Target, a polymerase nucleotidyl transferase domain-containing protein from Candidatus Acetothermia bacterium (possibly a single domain of it): MGTSLAERREQCAAALERALELAISRLAELPEVEKLVVFGSYQRGSRDLFTDLDLLVVIRSTEGFLERMQRLYGLLAGTGVDLDLFAYTPEEIEENMSRPFFRRILAEGEVIHEKRG

Starting design, an 85-residue minibinder: MNKEIKDKIIKAVEAIKFDIKILKRIFRHKVIIFVEDIDGDDDMDDEDEEEFESFLKEFRKARDEVEKRNEKYLKELEKLIKKLQ

In silico complex, binder last:
Amino acid sequence: MGTSLAERREQCAAALERALELAISRLAELPEVEKLVVFGSYQRGSRDLFTDLDLLVVIRSTEGFLERMQRLYGLLAGTGVDLDLFAYTPEEIEENMSRPFFRRILAEGEVIHEKRG
Amino acid sequence: MNKEIKDKIIKAVEAIKFDIKILKRIFRHKVIIFVEDIDGDDDMDDEDEEEFESFLKEFRKARDEVEKRNEKYLKELEKLIKKLQ
Repeated sequence: MGTSLAERREQCAAALERALELAISRLAELPEVEKLVVFGSYQRGSRDLFTDLDLLVVIRSTEGFLERMQRLYGLLAGTGVDLDLFAYTPEEIEENMSRPFFRRILAEGEVIHEKRG
Repeated sequence: MNKEIKDKIIKAVEAIKFDIKILKRIFRHKVIIFVEDIDGDDDMDDEDEEEFESFLKEFRKARDEVEKRNEKYLKELEKLIKKLQ
């Protein structure tokens, strides 16, 4: 018995989509989350074993950077796929949006959740 | 009895693995940002260096807290493994 290469890639794609949907549902429930942006290889259409989920989280918070990141990773435990979270306040986004990393993800990323107002 | 002990061992191992994984990802995150800054400019400026050093100070504190938790988990694992013998 063996799973074909095509079946394994389809299973990876389904797992990535399920992990992203779960991340959105958990994060969108938080009133302090203002925007979610997917970027990187997943946003560009990659769906293989080497595809990472790169997710920008724009979140209102008074937590320090490390405390905020640890809390958010804890909320996403059990998604079954590796997630790379980049969590910043709206103010931090504005302060950093001239930096190359931020320019790239804000220009190339796909907004998948955004609160109004 | 043995199933309960095995379940506790698995939970402690998973807690240790999770803490380590998160610290590594947070560190990699900051490294990526500073590497892309360097690619965009010839040199890091003093503010960039201070920001990275401040992060390292906070990261070492977070690492020390994780090490303390992991030491508690390791002592718990030693006791649980003795109960299986």

The site on the target includes two largely hydrophobic helical patches, one formed by F65, L66, M69, Q70 and Y73, the other by F101 and F102. A strand running from D84 to Y88 offers both side chains and backbone. Acidic D52, D82 and D84 mark one part of the site, and basic R99 and R104 another. The starting binder engages this surface mainly through residues 18 to 37 of its first helix.

All structures are computed, and the effect of each edit is inferred from those predictions rather than measured. Each mutant is made from, and compared with, the best design so far, called the baseline.

## Mutant 1: I33L/A62G

I33L/A62G ranks far lower than the starting design, with no reliably modelled complex. Binder I33 in the first helix originally packs against target F101 and F102, while A62 in the second only grazes target L66. Leucine branches differently and glycine tends to loosen helices, so either edit could be responsible.

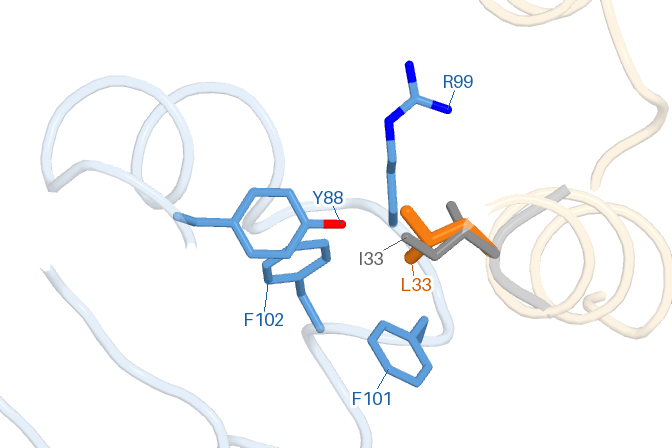
Binder edit I33L, with the old side chain in gray, the new one in orange, and target Y88, R99, F101 and F102 in blue. These views use one predicted model apiece and draw its polar contacts as dashes; the text counts only contacts that most of the models share.

## Mutant 2: H29L

H29L is predicted to impair binding. Binder H29 lies against target F65, F86 and Y88, and hydrogen bonds to Y88 and the L85 backbone. With leucine, the binder's placement becomes uncertain. Its side chain can make neither bond, which suggests that this target strand needs a polar partner.

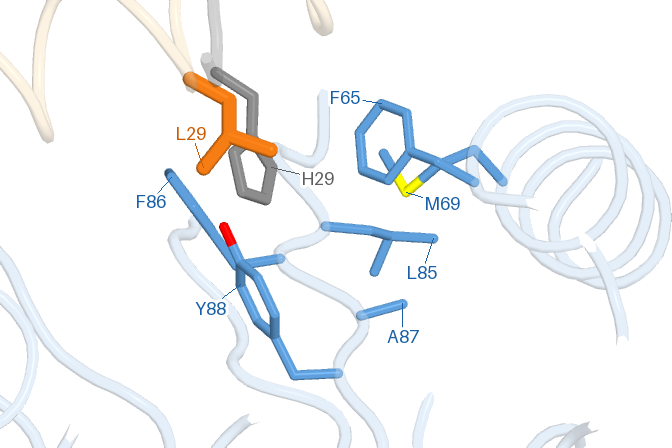
Binder edit H29L beside target F65, L85, F86 and Y88.

## Mutant 3: A62Y

A62Y ranks higher and becomes the baseline. Where alanine scarcely reaches target L66, tyrosine packs against both L66 and Q70, although binder I22 loses its own contact with Q70. The large ring probably spans a gap between the binder's second helix and the target.

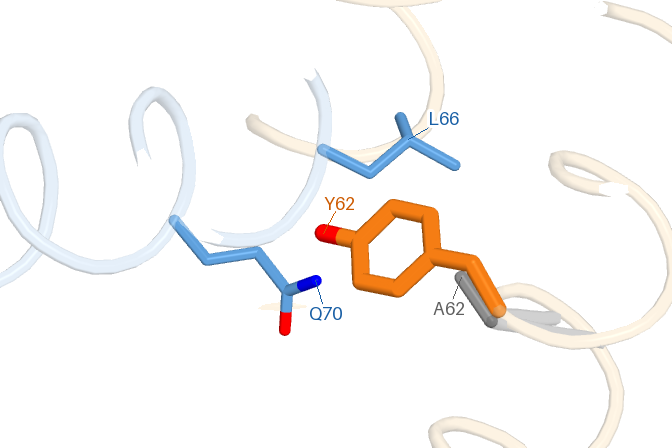
Binder edit A62Y with target L66 and Q70.

## Mutant 4: I22V/F55L

I22V/F55L is predicted to improve binding, and both edits are carried forward. Binder I22 touches only target Y73, whereas the smaller valine meets M69, Q70 and Y73. Binder F55 rests on target F65, but leucine there has no consistent partner.

The surrounding contacts rearrange. Binder Y62 trades target Q70 for F65, and binder E65 and V66 reach target L66. Meanwhile binder F18 leaves target A77, and binder H29 leaves target F65. Smaller side chains may let the helices settle more snugly, though neither edit can be credited alone.

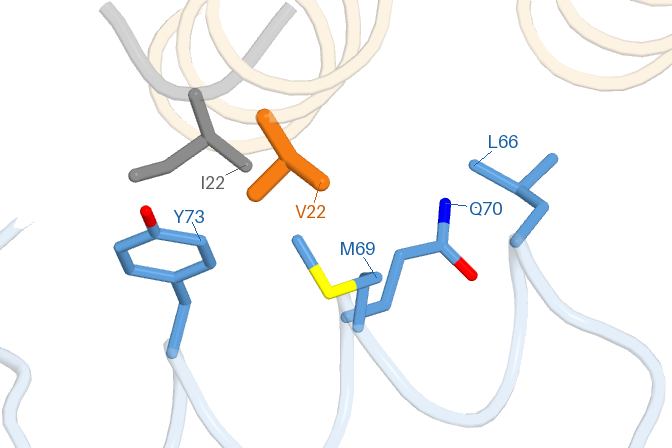
Binder edit I22V among target L66, M69, Q70 and Y73.

## Mutant 5: D37M/Y62F

With D37M/Y62F the design ranks far lower and cannot be placed on the target with confidence. Methionine removes the charge behind binder D37's salt bridge to target R99. Phenylalanine retains the ring that binder Y62 sets against target F65 and L66, losing only the hydroxyl. The missing charge is a plausible cause, but the hydroxyl may matter too.

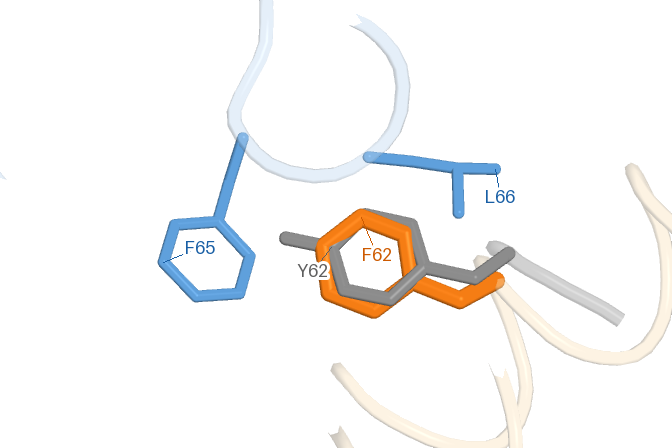
Binder edit Y62F next to target F65 and L66.

## Mutant 6: E36K

E36K is predicted to impair binding severely, and no dependable binding mode emerges. Binder E36 leans on target F101 and forms a salt bridge with R104. Lysine would put a positive charge beside that arginine, so repulsion is a likely explanation.

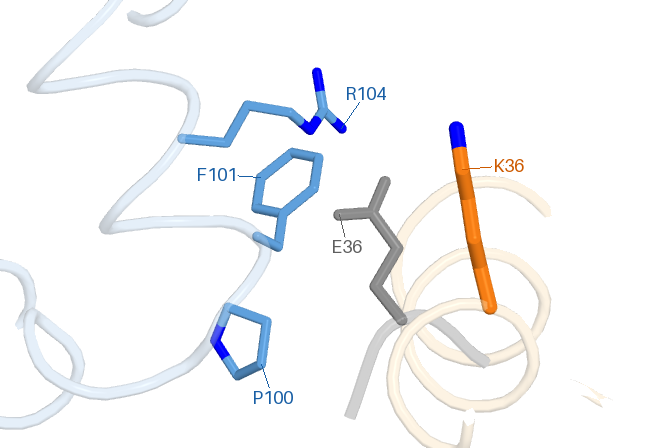
Binder edit E36K, overlaid on the baseline pose, with target P100, F101 and R104.

## Mutant 7: I33Q/E36D

I33Q/E36D ranks far below the baseline, leaving the complex poorly defined. Glutamine brings a polar amide to where binder I33 meets the rings of target F101 and F102. Aspartate keeps the charge of binder E36 but has less reach toward target F101 and R104. The two effects cannot be separated here.

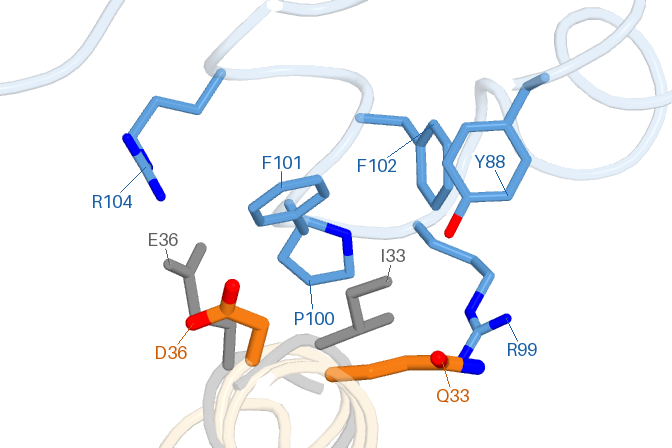
Binder edits I33Q/E36D, overlaid on the baseline pose, near target F101, F102 and R104.

## Mutant 8: F18W/D19Q

F18W/D19Q ranks lower. Binder F18 covers target Q70, Y73 and G74, while the larger tryptophan shifts along that helix to Y73, L76 and A77. Binder D19 only brushes target Q70, and glutamine hydrogen bonds to it. The new bond may not make up for the displaced ring, although the contacts do not clearly explain the decline.

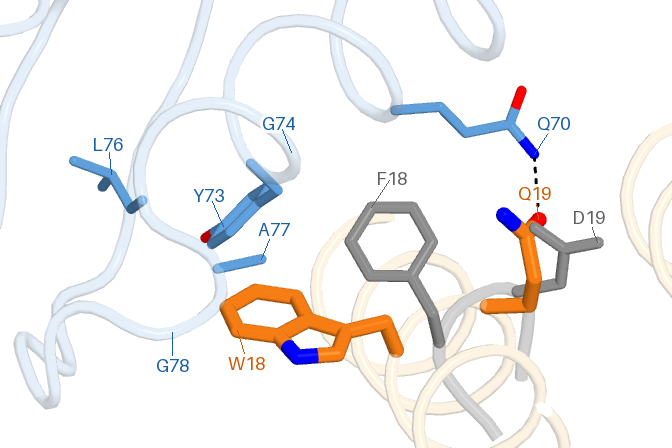
Binder edits F18W/D19Q along target Q70, Y73, G74, L76 and A77.

## Mutant 9: R28E/Y62T

R28E/Y62T is expected to impair binding greatly, and its modelled position is unreliable. Binder R28 pairs with target D84, which glutamate would tend to repel. Threonine is probably too short to replace binder Y62 against target F65 and L66. Either change could account for the drop.

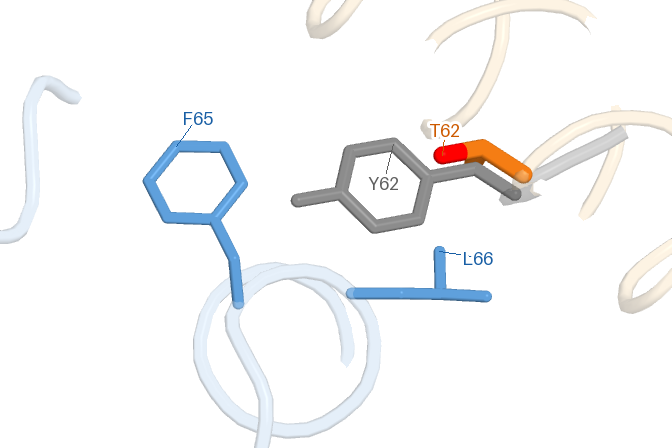
Binder edit Y62T with target F65 and L66.

## Mutant 10: R28H/I33F

The R28H/I33F mutant ranks much lower and yields no convincing complex. Histidine, shorter and mostly neutral, is a poor substitute in the salt bridge from binder R28 to target D84. Phenylalanine keeps binder position 33 hydrophobic, but its ring may crowd target F101 and F102.

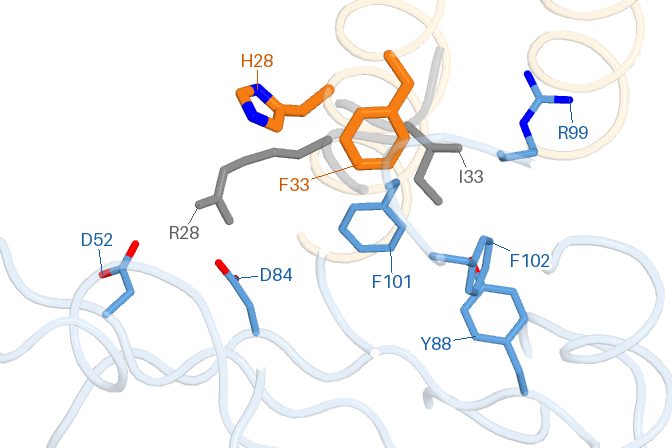
Binder edits R28H/I33F with target D52, D84, F101 and F102.

## Mutant 11: R28K/E36Q

R28K/E36Q leaves predicted binding essentially unchanged, and the baseline stays. Binder K28 preserves the salt bridge to target D84. Binder Q36 still lies on target F101 and replaces the salt bridge to R104 with a hydrogen bond. Position 36 thus appears to tolerate a neutral residue far better than a positive one.

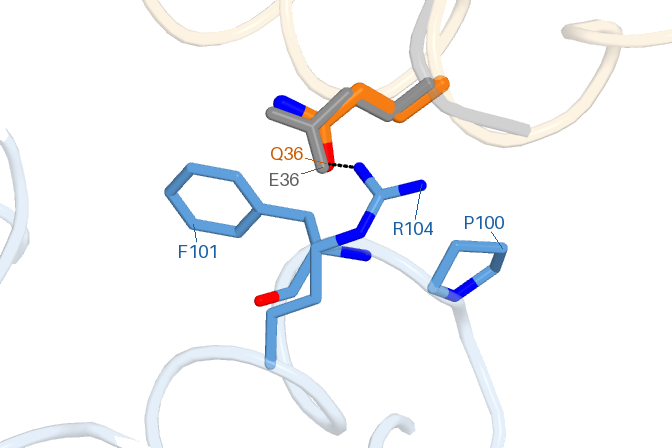
Binder edit E36Q beside target P100, F101 and R104.

## Mutant 12: R25K/H29Q

R25K/H29Q ranks higher, and both edits join the baseline. Binder K25 keeps arginine's packing against target Y73 and its salt bridges to D82 and D84, but gives up hydrogen bonds to Y73 and the L83 backbone.

Binder Q29 retains histidine's bond to the target L85 backbone and its contact with F86. It also restores a hydrogen bond to target Y88, present in the starting design but absent from the preceding baseline. A flexible amide may suit this strand, consistent with the decline for nonpolar leucine, though the gain belongs to the pair of edits.

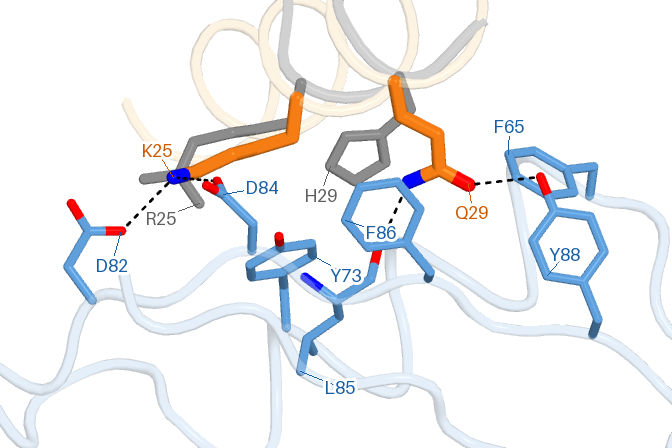
Binder edits R25K/H29Q with target Y73, D82, D84, L85, F86 and Y88.

## Mutant 13: D37E/E65K

D37E/E65K ranks about level with the baseline and is not kept. Binder E37 maintains the salt bridge to target R99 and also touches P100. Binder K65 stays against target L66 and adds a salt bridge to E67. These extra contacts bring no evident benefit, perhaps because surface ion pairs compete with water.

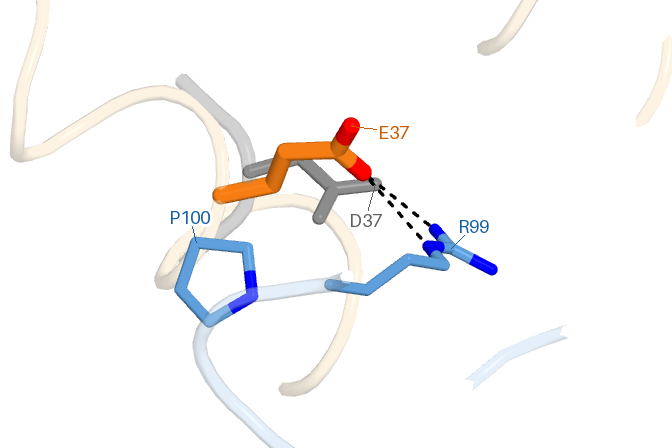
Binder edit D37E near target R99 and P100.

## Mutant 14: R28V/I33N

R28V/I33N is predicted to impair binding sharply, with no trustworthy arrangement of the two chains. In this baseline, binder R28 bridges to both target D52 and D84, which valine cannot do. Asparagine makes binder position 33 polar opposite target F101 and F102. Ionic and hydrophobic contacts probably suffer together.

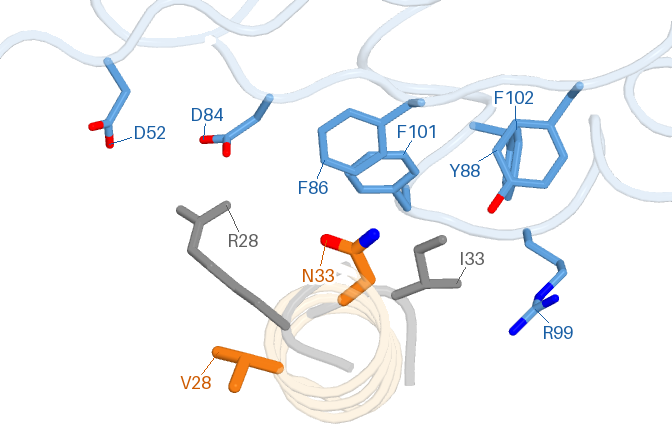
Binder edits R28V/I33N, overlaid on the baseline pose, with target D52, D84, F101 and F102.

## Mutant 15: R28K/E51L

R28K/E51L makes little difference to the ranking, so neither edit is retained. Binder K28 holds both salt bridges to target D52 and D84, while L51 loses glutamate's bridge to target R99. Elsewhere, binder K25 gains a hydrogen bond to the target L83 backbone, and binder K21 loses its bridge to target D82. The E51 contact appears dispensable, possibly because binder D37 also pairs with target R99.

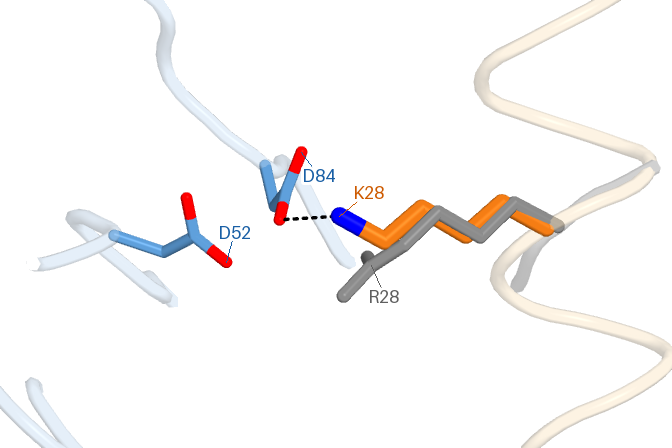
Binder edit R28K with target D52 and D84.

## Mutant 16: V22A/Y62M

V22A/Y62M ranks far lower. Binder A22 keeps target M69 and Q70 but no longer reaches Y73, and binder M62 keeps target L66 but loses F65. Binder Q29, K30 and E65 also lose their contacts with target Y88, F65 and L66, respectively. New packing of binder F18 on target A77 and binder K21 on target Y73 evidently does not compensate. Together, the edits seem to leave this hydrophobic patch underfilled.

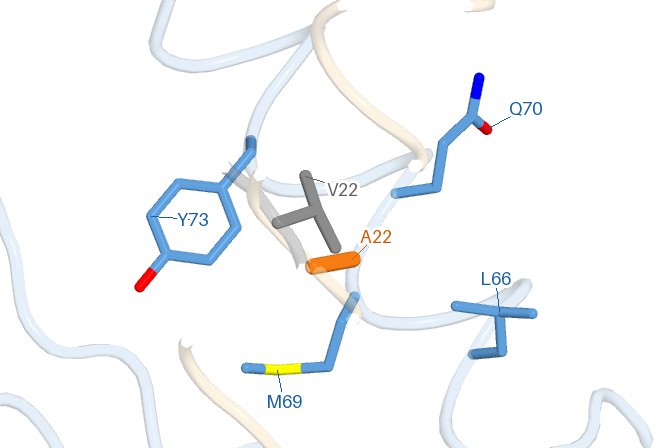
Binder edit V22A among target L66, M69, Q70 and Y73.

## Mutant 17: I33Y

I33Y is predicted to impair binding greatly, leaving the binder without a well-defined position. Tyrosine is probably too bulky for the space that binder I33 fills against target F101 and F102. This single edit isolates the sensitivity of position 33, and the earlier paired substitutions are consistent with a need for both isoleucine's shape and its nonpolar character.

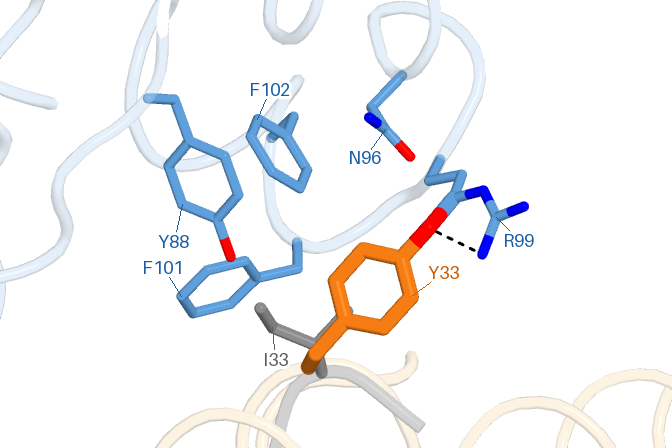
Binder edit I33Y near target Y88, N96, R99, F101 and F102.

## Mutant 18: E36A

E36A ranks about the same, and the baseline is unchanged. Binder A36 still touches target F101 but cannot pair with R104, and binder K21 loses its salt bridge to target D82. Neither bridge seems essential. This supports the inference that E36K suffers from the lysine it introduces more than from the glutamate it removes.

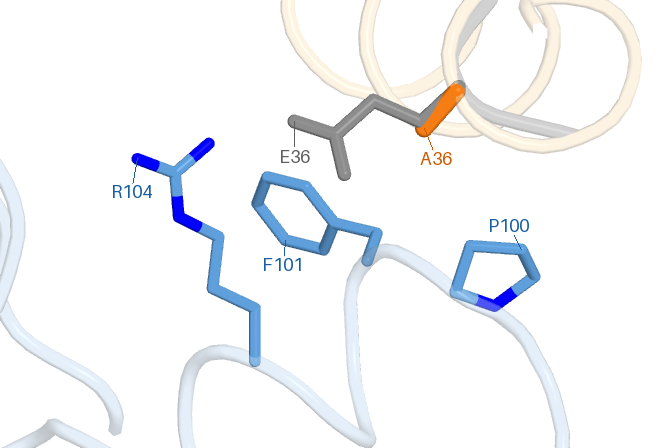
Binder edit E36A with target P100, F101 and R104.

## Mutant 19: F18H/K25Y

With F18H/K25Y the design ranks far lower. Binder H18 stays on target Y73 and hydrogen bonds to the Q70 backbone, but loses phenylalanine's packing against Q70 and G74. Binder Y25 also stays on target Y73, with a hydrogen bond to D82 replacing lysine's salt bridges to D82 and D84. Binder D19 gains a hydrogen bond to target Q70. The new polar contacts probably cannot offset the lost charge and nonpolar packing.

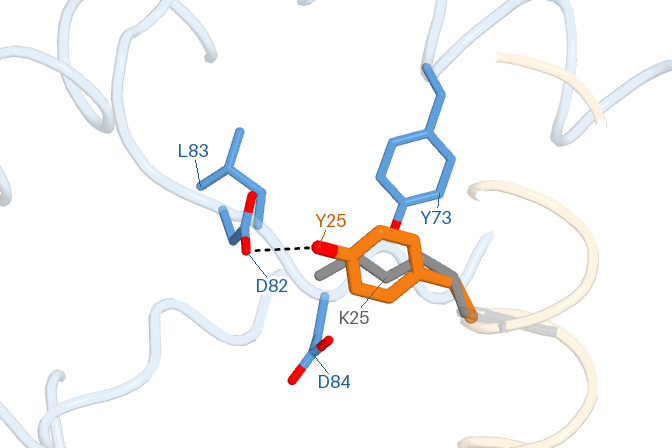
Binder edit K25Y beside target Y73, D82, L83 and D84.

## Final design and interface preferences

The best design overall is mutant 12, which carries I22V/R25K/H29Q/F55L/A62Y and ranks far higher than the starting design.

Final sequence: MNKEIKDKIIKAVEAIKFDIKVLKKIFRQKVIIFVEDIDGDDDMDDEDEEEFESLLKEFRKYRDEVEKRNEKYLKELEKLIKKLQ

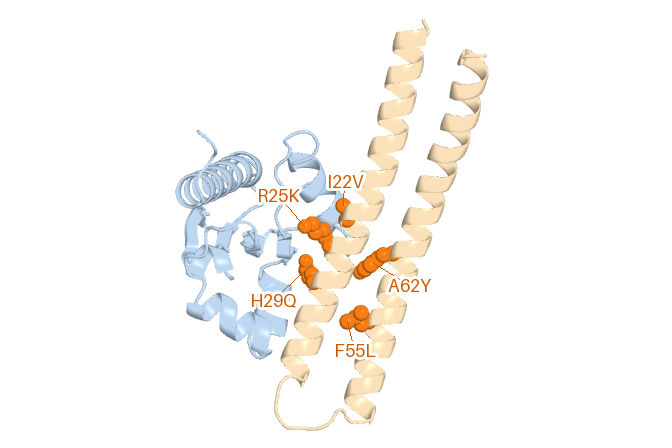
The final complex, with the target in pale blue, the binder in pale orange, and side chains that differ from the start as orange spheres.

The predictions favor a binder that covers the target helix from F65 to G74 with closely fitted hydrophobic side chains. Binder F18, V22 and I26 do this from the first helix, assisted by K30. From the second helix, tyrosine at 62, the only individually isolated gain, reaches target F65 and L66, with binder E65 and V66 alongside. Mutants that replace F18 or Y62 all rank lower, though each carries another edit.

At the target's acidic cluster of D52, D82 and D84, the predictions favor positive side chains: lysine at binder position 25 and either arginine or lysine at 28. Binder position 29 is best served by a polar residue, such as glutamine, that can hydrogen bond to target Y88 and the L85 backbone. Against target F101 and F102, isoleucine at binder position 33 is preferred over every alternative tried. Either acidic residue at binder position 37 suits target R99, while position 36 accepts glutamate, glutamine or alanine, and E51 appears replaceable.

The binder edits most clearly disfavored are leucine at 29, tyrosine at 33 and lysine at 36. Paired edits also argue, less directly, against other replacements at 33, removing the charges at 25, 28 or 37, and shrinking position 22 to alanine.